The target was a cytoplasmic protein from Acidobacteriota, possibly a single domain of a longer chain. Its binding site combined one face of a helix with nearby strand and loop segments, offering a binder both hydrophobic side chains to lie against and backbone groups to hydrogen-bond with.

The target had this sequence: MNQTNETGLDQVKFDSSNLYLEEVITDLRVGTIRRLTPLGADGNRDLGRPMMFFAQAQIMSQMGPLPVSGKIEATTLKEAIEKYPQAVQAGIEALMEEAREMQRQEASKIVMPGAEVTSKILGPR

The starting design was a helical minibinder of 67 residues: SIAKELLRLVNNGEYDKAFSPEMKDRILKEMSKEEAEILLNAIIQFNPEAREQARDFKEEVEKRSNQ

Modelled complex:
């Protein structure tokens, strides 16, 4: 936090050289595709930079909603739609790896490694 | 991986293979309970035609620690 707030909002200056029109496209069922269309400083399409596409979805779980996201390697919306399942699958695999890591950490807490957290040695386990 | 194979079968509509006893046994052996639940929740959510079989298998996964 800035100690002097005379111009404490300088870091929020909008970067006119890195503009994108962001569109959220959904089928109202599986999730969304975020389409980023590059714009020039004049507000028109910047044909010198490629469009970008990102997949967004959620997997409901007993631990609550789990976000899935990832870049879709595509240059058109049609291609992004065709590749959306692959991007979501990769995101699901990442969630599964995170769940495996959480399971390992929970098992470690049950074992209570003695050097890791000295304050927890005070409790019964 | 077994997760990729299951998703491929479901996406191709090969539900009998996806939920065969052999496939279920591999999933129960090779995945943690949490991993299997995430995968099956995704199938339930994204594949309406597989939903009933995936929910049935999810119940099996949730009960597998019972003797």
């Amino acid at each position: 936090m800035n100690q002097t707030n005379e111009t404490g909002l300088d870091q929020v200056k909008f970067d006119s050289s890195n503009l994108y029109l962001e569109e959220v496209i959904t089928d109202l069922r599986v999730g969304t595709i975020r389409r980023l269309t590059p714009l020039g400083a004049d507000g028109n399409r910047d044909l010198g930079r490629p469009m970008m596409f990102f997949a967004q979805a959620q997997i409901m779980s007993q631990m609550g909603p789990l976000p899935v996201s990832g870049k879709i390697e595509a240059t058109t919306l049609k291609e992004a739609i065709e590749k959306y399942p692959q991007a979501v699958q990769a995101g699901i695999e990442a969630l599964m790896e995170e769940a495996r890591e959480m399971q390992r950490q929970e098992a470690s807490k049950i074992v209570m490694p003695g050097a890791e957290v000295t304050s927890k040695i005070l409790g019964p386990r | 991986s077994i997760a990729k194979e299951l998703l491929r079968l479901v996406n191709n509509g090969e539900y009998d293979k996806a939920f065969s006893p052999e496939m279920k046994d591999r999933i129960l052996k090779e995945m943690s309970k949490e991993e299997a639940e995430i995968l099956l929740n995704a199938i339930i959510q994204f594949n309406p035609e597989a939903r009933e079989q995936a929910r049935d298998f999810k119940e099996e996964v949730e009960k597998r620690s019972n003797q």

Every structure and every effect on binding described here came from prediction, and none from measurement.

On the target, the helical part of the site ran from Val88 to Gln103, while the strand and loop part included Ala57 to Gln62, along with Val30 and Leu66. The starting design laid its first helix against the target's Gln89, Glu93 and Met96, and its third helix across both parts of the site. Each trial was built on the current lead, the best design up to that point, and was compared with it. At first this was the starting design.

Trial 1 put glutamate in place of Leu39, in the binder's third helix, and the design became less likely to bind, by the model. The leucine had rested against the target's Met96, whereas the variant could not be placed on the target with confidence. A methionine side chain offers a carboxylate little to compensate for the water it sheds on burial, which probably made glutamate a poor neighbor. Leu39 was retained.

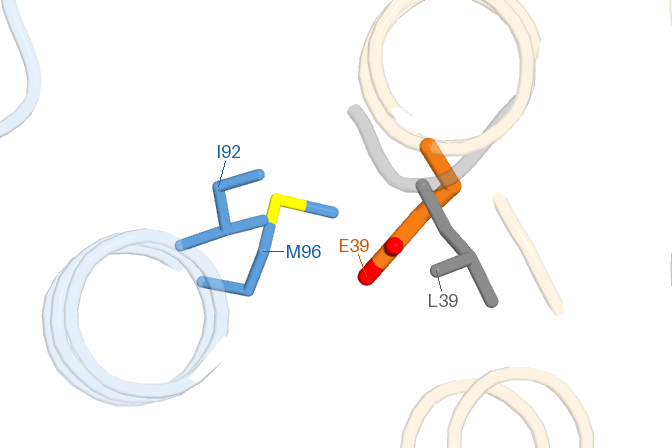
Glutamate in place of the binder's Leu39, near target Ile92 and Met96, with the old side chain in gray, the new one in orange and the target's residues in blue. Dashes in these pictures mark polar contacts in a single prediction; only those that persist from model to model count as bonds in the text.

With leucine in place of Asn11, in the first helix, trial 2 saw the modelled interface deteriorate. The asparagine had only grazed the target's Gln89, yet the mutation left the binding arrangement uncertain. So marginal a contact did not explain the loss, although a nonpolar side chain may have been ill suited to this polar edge of the site. The current lead was unchanged.

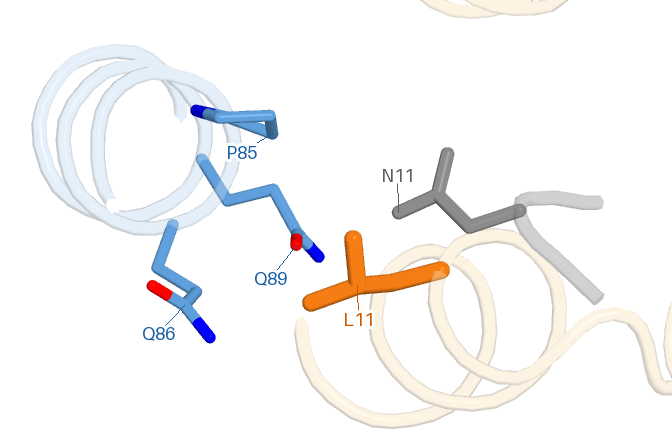
Leucine in place of the binder's Asn11, beside target Pro85, Gln86 and Gln89.

Trial 3 placed aspartate where the third helix had Glu35, and the predicted likelihood of binding stayed about the same. Glutamate had lain against the target's Met96 and Arg100 and formed a salt bridge with the arginine. Aspartate, one methylene shorter, lost that bridge and merely brushed Met96, Ala99 and Gln103. Elsewhere, the binder's Leu7 gained the target's Ile92, while its Met31 left Met96 and its Ile38 left Leu95. The salt bridge thus appeared dispensable, as ion pairs near solvent often are, but the mutation was not adopted.

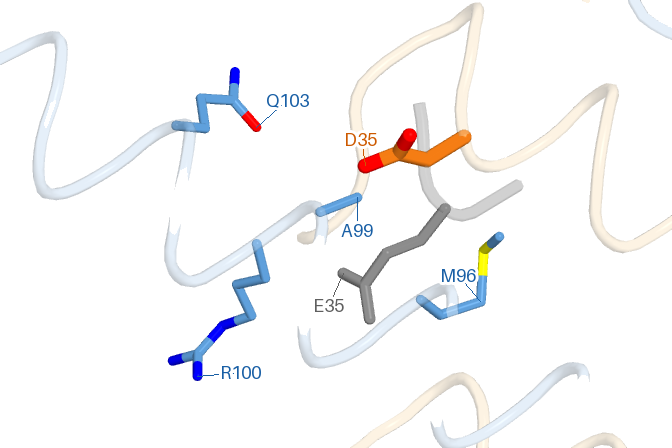
Aspartate in place of the binder's Glu35, with target Met96, Ala99, Arg100 and Gln103.

Three mutations entered together in trial 4: valine in place of Ala3, glutamine in place of Glu37 and arginine in place of Glu62. The modelled interface neither improved nor deteriorated appreciably. In the first helix, valine kept the alanine's contact with the target's Met96 and also reached Glu93. The two glutamates, in the third and fourth helices, had only skimmed the target's Gln62, and their replacements found no lasting partner. The binder's Leu7 gained contacts, Ile38 traded the target's Leu95 for Ser61, and Met31 and Glu35 lost some packing. Gains and losses may have cancelled, and none of the mutations was kept.

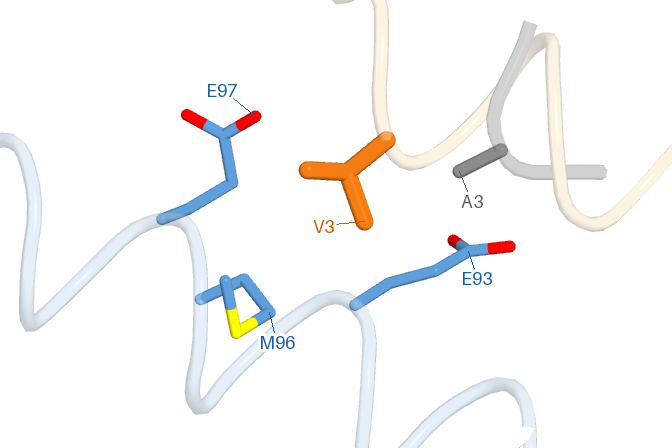
Valine in place of the binder's Ala3, near target Glu93, Met96 and Glu97.

Trial 5 combined glutamine in place of Glu35, leucine in place of Glu37 and alanine in place of Gln45, all in the third helix. By the model, this design was less likely to bind. No reliable placement on the target emerged. Glu35 had supplied the salt bridge to the target's Arg100, Glu37 a glancing contact with its Gln62, and Gln45 a hydrogen bond to the backbone of its Gln58. This trial alone could not apportion the loss among them, and the set was discarded.

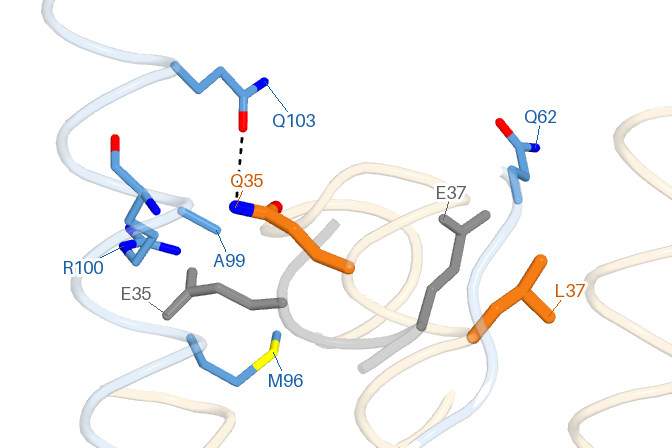
Glutamine in place of the binder's Glu35 and leucine in place of its Glu37, with target Gln62, Met96, Ala99, Arg100 and Gln103.

Trial 6 tested glutamine in place of Glu35 by itself, which left the modelled interface about as good as before. The neutral amide lay against the target's Ala99, giving up the glutamate's packing on Met96 and Arg100 and its salt bridge. The binder's Leu7 again gained Ile92, and its Ile38 lost Leu95. A negative charge seemed unnecessary here, so the deterioration in trial 5 more probably involved position 37, position 45 or the combination. Glu35 stayed.

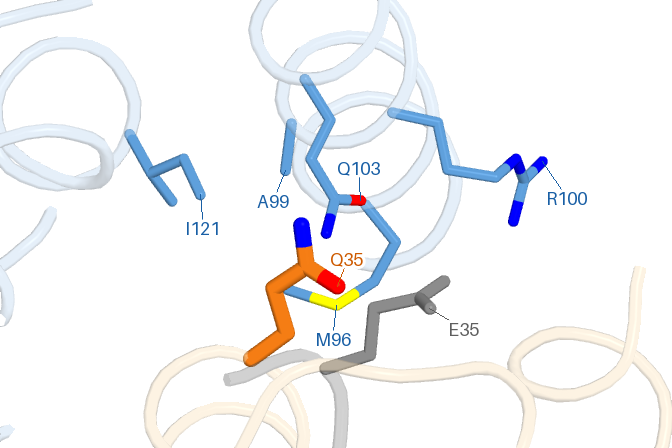
Glutamine in place of the binder's Glu35, with target Met96, Ala99, Arg100 and Gln103.

Methionine in place of Gln45, in trial 7, made the design less likely to bind, by the model. Glutamine had hydrogen-bonded to the backbone of the target's Gln58, and with methionine the position of the binder became uncertain. The two side chains have similar reach, but methionine cannot donate a hydrogen bond and is a poor acceptor. The result suggested that this stretch of target backbone needed a polar partner, and the mutation was dropped.

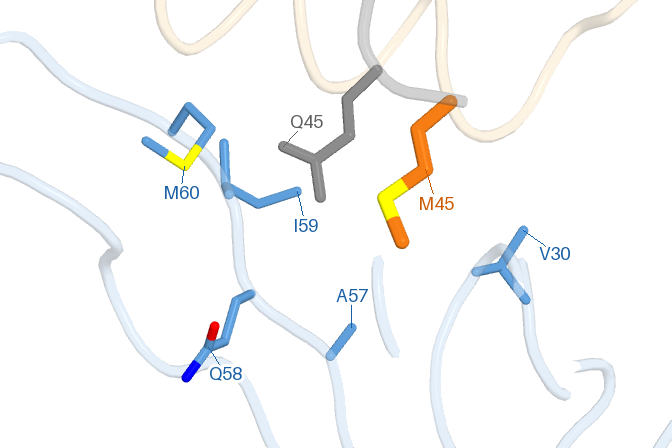
Methionine in place of the binder's Gln45, near target Val30 and the segment from Ala57 to Met60.

In trial 8, phenylalanine took the place of Leu7 in the first helix, and the modelled interface improved. Leucine had packed only against the target's Gln89, whereas the ring extended to Ile92 and Glu93 as well. Its broad face presumably covered more of the target helix, including the hydrophobic isoleucine. The gain came even though the binder's Ala3 lost contact with Met96 and its Ala42 with Ile92. The Phe7 design became the current lead.

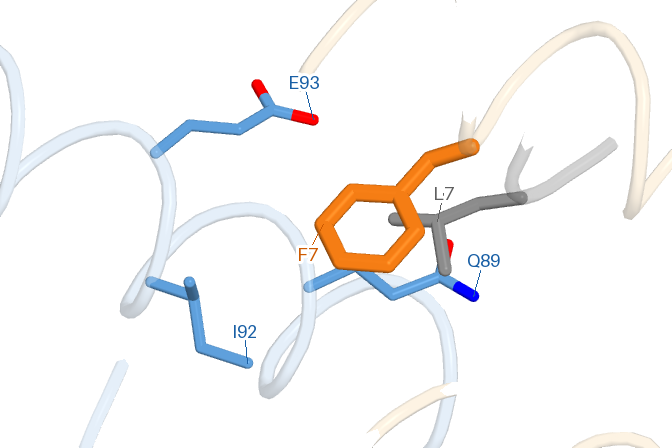
Phenylalanine in place of the binder's Leu7, with target Gln89, Ile92 and Glu93.

Trial 9 introduced arginine in place of Ile38, in the third helix, and the design was far less likely to bind, by the model. In the current lead, the isoleucine sat against the target's Ser61 and Leu66; with arginine there was no dependable model of the complex. A long, charged side chain probably could not be accommodated where a compact hydrocarbon had fitted, with no acidic residue among those partners to offset it. Ile38 remained.

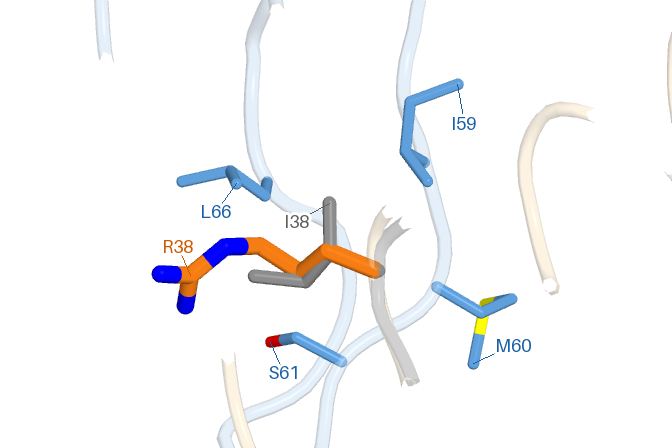
Arginine in place of the binder's Ile38, with the variant overlaid on the earlier design's pose beside target Ile59, Met60, Ser61 and Leu66.

Aspartate in place of Asn41, in the same helix, improved the modelled interface in trial 10. Asparagine had hydrogen-bonded to the backbone of the target's Met60, and aspartate instead nestled against Ser61. The binder's Ala3 and Ala42 recovered their contacts with Met96 and Ile92, respectively, while Ile38 lost Leu66 and Ala42 lost Ile59. The binder may have settled more favorably against the target helix, but these exchanges gave no clear reason for the gain. Asp41 joined Phe7 in the current lead.

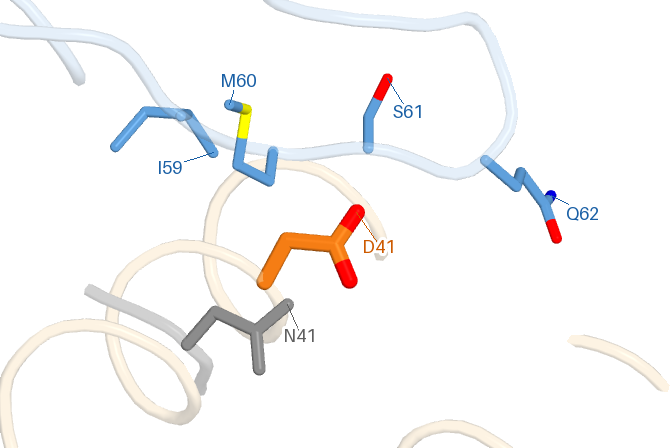
Aspartate in place of the binder's Asn41, with target Ile59, Met60, Ser61 and Gln62.

Trial 11 put tyrosine in place of Glu35, and the modelled interface deteriorated sharply. Tyrosine still touched the target's Met96 but had neither the packing nor the salt bridge with Arg100, and the binder shifted on the target. Its Met31 came away from Met96, while Ile38, Ala42 and Phe46 picked up the target's Leu66, Ile59 and Val88, respectively. Since aspartate and glutamine had given up the salt bridge without evident cost, the bulky, rigid ring was the likelier cause. The mutation was rejected.

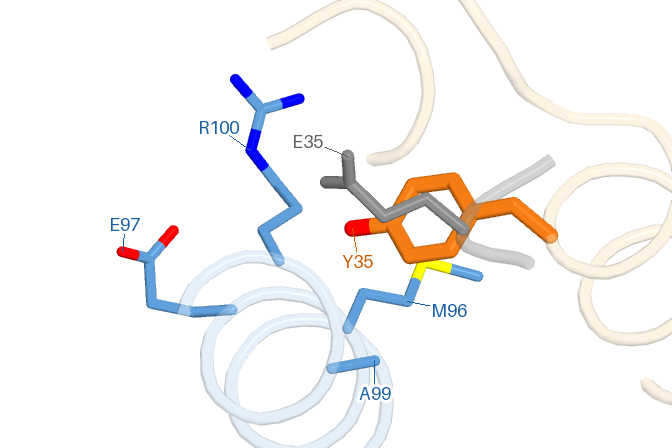
Tyrosine in place of the binder's Glu35, near target Met96, Glu97, Ala99 and Arg100.

When asparagine was put in place of Phe7 in trial 12, the model judged the design less likely to bind. The ring had been lying on the target's Gln89 and Ile92, but the small polar side chain scarcely reached Gln89 and missed Ile92. Taken with the earlier leucine, this suggested that the position rewarded a large nonpolar surface. Phe7 was kept.

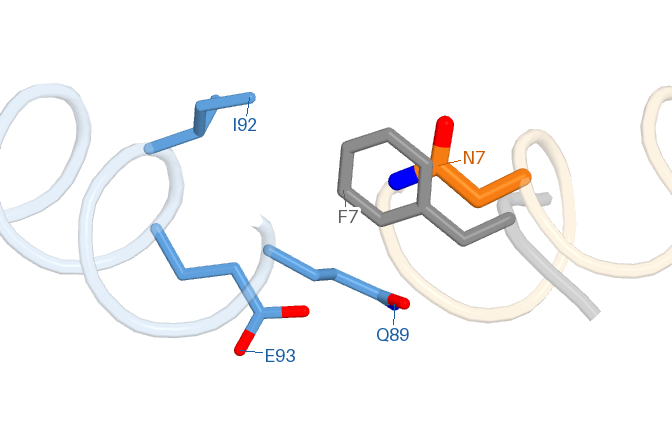
Asparagine in place of the binder's Phe7, with target Gln89, Ile92 and Glu93.

Trial 13, with threonine in place of Gln45, gave a design more likely to bind, by the model. In the current lead, glutamine had hydrogen-bonded to the target backbone at Gln58 and Met60. Threonine preserved the bond to Met60 and added packing against Ile59, as might be expected of a side chain bearing both a hydroxyl and a methyl group. Its shortness may also have let the third helix sit closer, since the binder's Ala42 regained Ile59 and its Phe46 met Ala57 and Val88. Thr45 was carried forward.

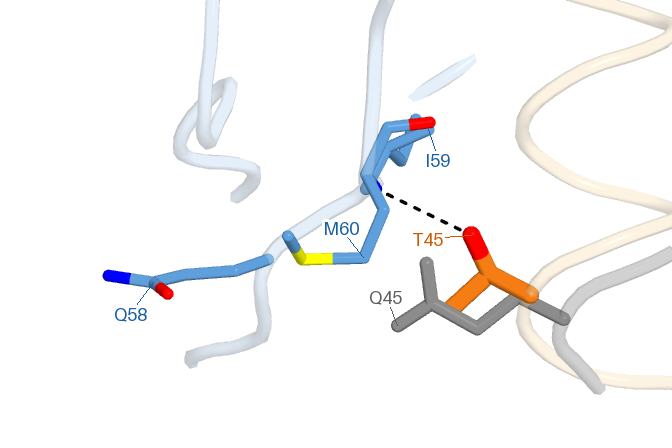
Threonine in place of the binder's Gln45, along target Gln58, Ile59 and Met60.

Arginine in place of Glu35 was the mutation in trial 14, and it brought a large deterioration in the modelled interface. Like glutamate, arginine packed against the target's Met96 and Arg100, but the salt bridge gave way to positive charges lying close together. A new contact between the binder's Phe46 and the target's Val30 did not make up for it. Repulsion, perhaps aided by the greater size of arginine, would explain why reversing the charge was costly when removing it had not been. The current lead kept Glu35.

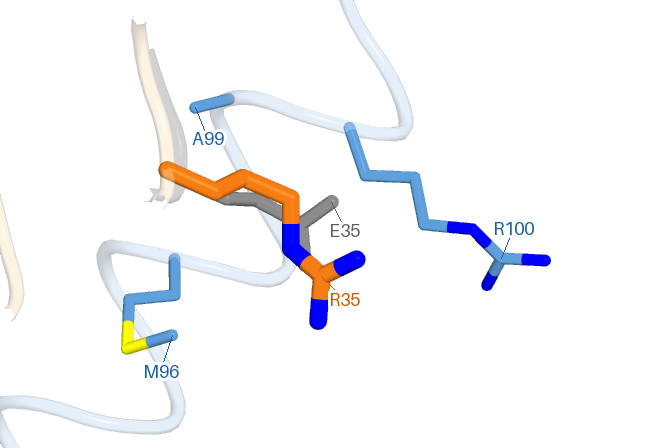
Arginine in place of the binder's Glu35, with target Met96, Ala99 and Arg100.

In trial 15, valine stood in place of Thr45, and the design was less likely to bind, by the model. Valine has nearly the shape of threonine, with a methyl group for the hydroxyl. It kept the packing against the target's Ile59 but lost the hydrogen bond to the Met60 backbone. The binder's Phe46 gained Ile59 and Ile92, while Asp41 parted from Ser61 and Ala42 from Ile59. As with methionine earlier, the absence of a hydrogen-bonding group was the most plausible cause, and Thr45 was retained.

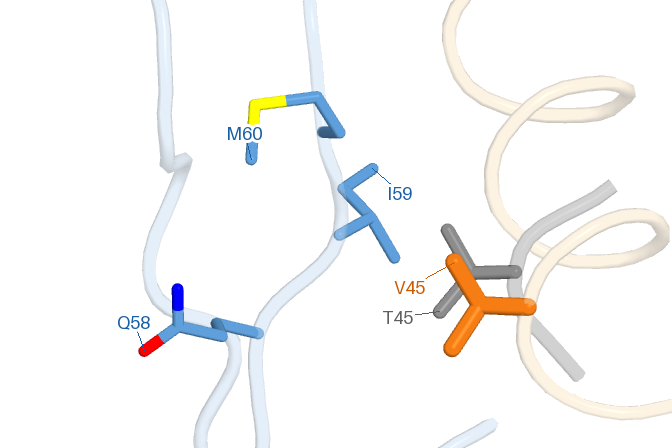
Valine in place of the binder's Thr45, along target Gln58, Ile59 and Met60.

Trial 16 brought together valine in place of Ser32, leucine in place of Lys58 and isoleucine in place of Glu62. The modelled interface improved. In the loop before the third helix, serine had only brushed the target's Gln103, and valine packed against it. In the fourth helix, Lys58 had grazed the target's Gln62 and Glu62 had hydrogen-bonded to it, but neither replacement kept a persistent contact. The valine's packing could have helped, as could changes within the binder itself, and no single mutation could be credited. All three passed into the current lead.

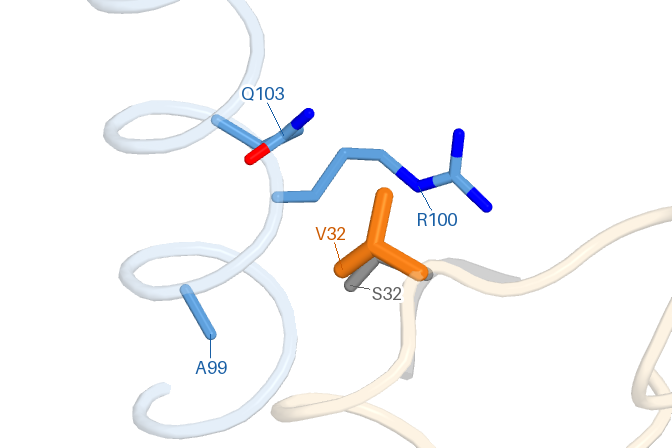
Valine in place of the binder's Ser32, near target Ala99, Arg100 and Gln103.

Alanine in place of Ser65, in the fourth helix, made no clear difference to the modelled interface in trial 17. Neither residue had a lasting contact with the target. Alanine generally favors helices more than serine does, but no such benefit was evident, and Ser65 stayed.

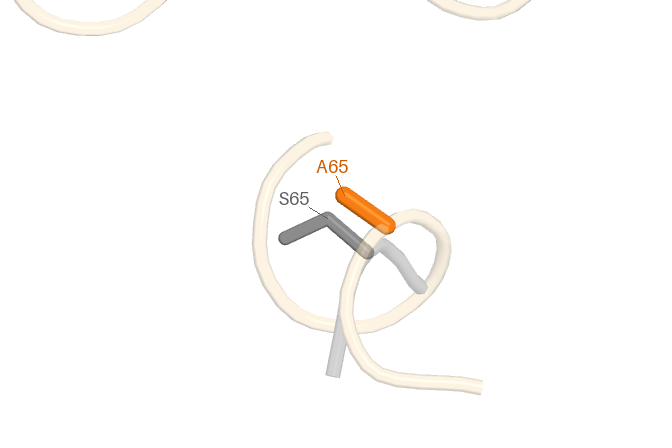
Alanine in place of the binder's Ser65, with no target residue near enough to be drawn.

Trial 18 put methionine in place of Phe57, also in the fourth helix, and the design was about as likely to bind as the current lead, by the model. Neither side chain consistently engaged the target, which probably explained why exchanging one hydrophobic residue for another mattered so little. The mutation was not taken up.

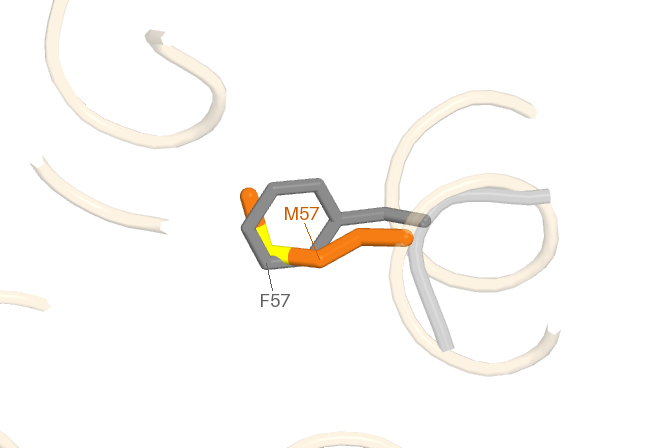
Methionine in place of the binder's Phe57, with no target residue within drawing range.

The best design overall was the one from trial 16, which differed from the start by Phe7, Val32, Asp41, Thr45, Leu58 and Ile62. By the model, it was far more likely to bind than the starting design, and its interface was predicted with confidence.

Its sequence was: SIAKELFRLVNNGEYDKAFSPEMKDRILKEMVKEEAEILLDAIITFNPEAREQARDFLEEVIKRSNQ

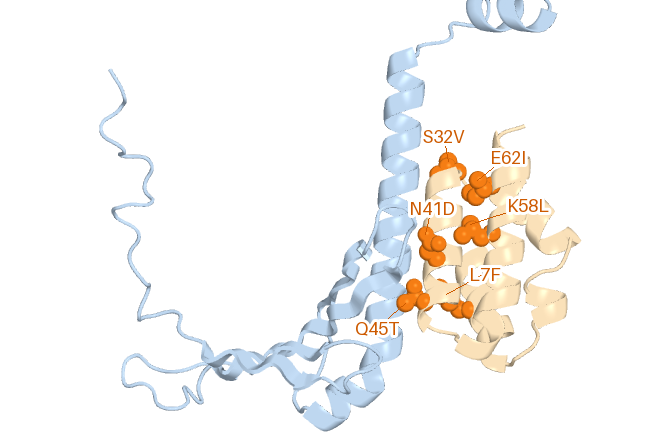
The whole final complex, with the target in pale blue, the binder in pale orange and the side chains that differ from the start as orange spheres.

For this target, the predictions favored nonpolar cover along the helix of the site. The target's Met96 was the hub, surrounded by the binder's Ala3, Met31, Glu35, Ile38 and Leu39, with Ile38 also reaching Leu95. A large hydrophobic ring at binder position 7 suited the target's Gln89 and Ile92. The binder's Ala42 lay against Ile59 and Ile92, its Phe46 covered Ala57 and Val88, and its Lys4 formed a salt bridge with Glu93, though none of these three was varied. Val32 added packing on the target's Gln103, but was favored only as part of a group.

Along the target's strand, the predictions favored a side chain at binder position 45 that could hydrogen-bond to the backbone, best of all threonine, which also packed against Ile59. Aspartate was preferred to asparagine at position 41, beside the target's Ser61. Position 35, facing the target's Arg100, accepted an acidic residue or a neutral amide of modest size. The choices to avoid, by the model, were arginine or tyrosine at 35, arginine at 38, glutamate at 39, nonpolar methionine or valine at 45, leucine at 11 and a small polar residue such as asparagine at 7.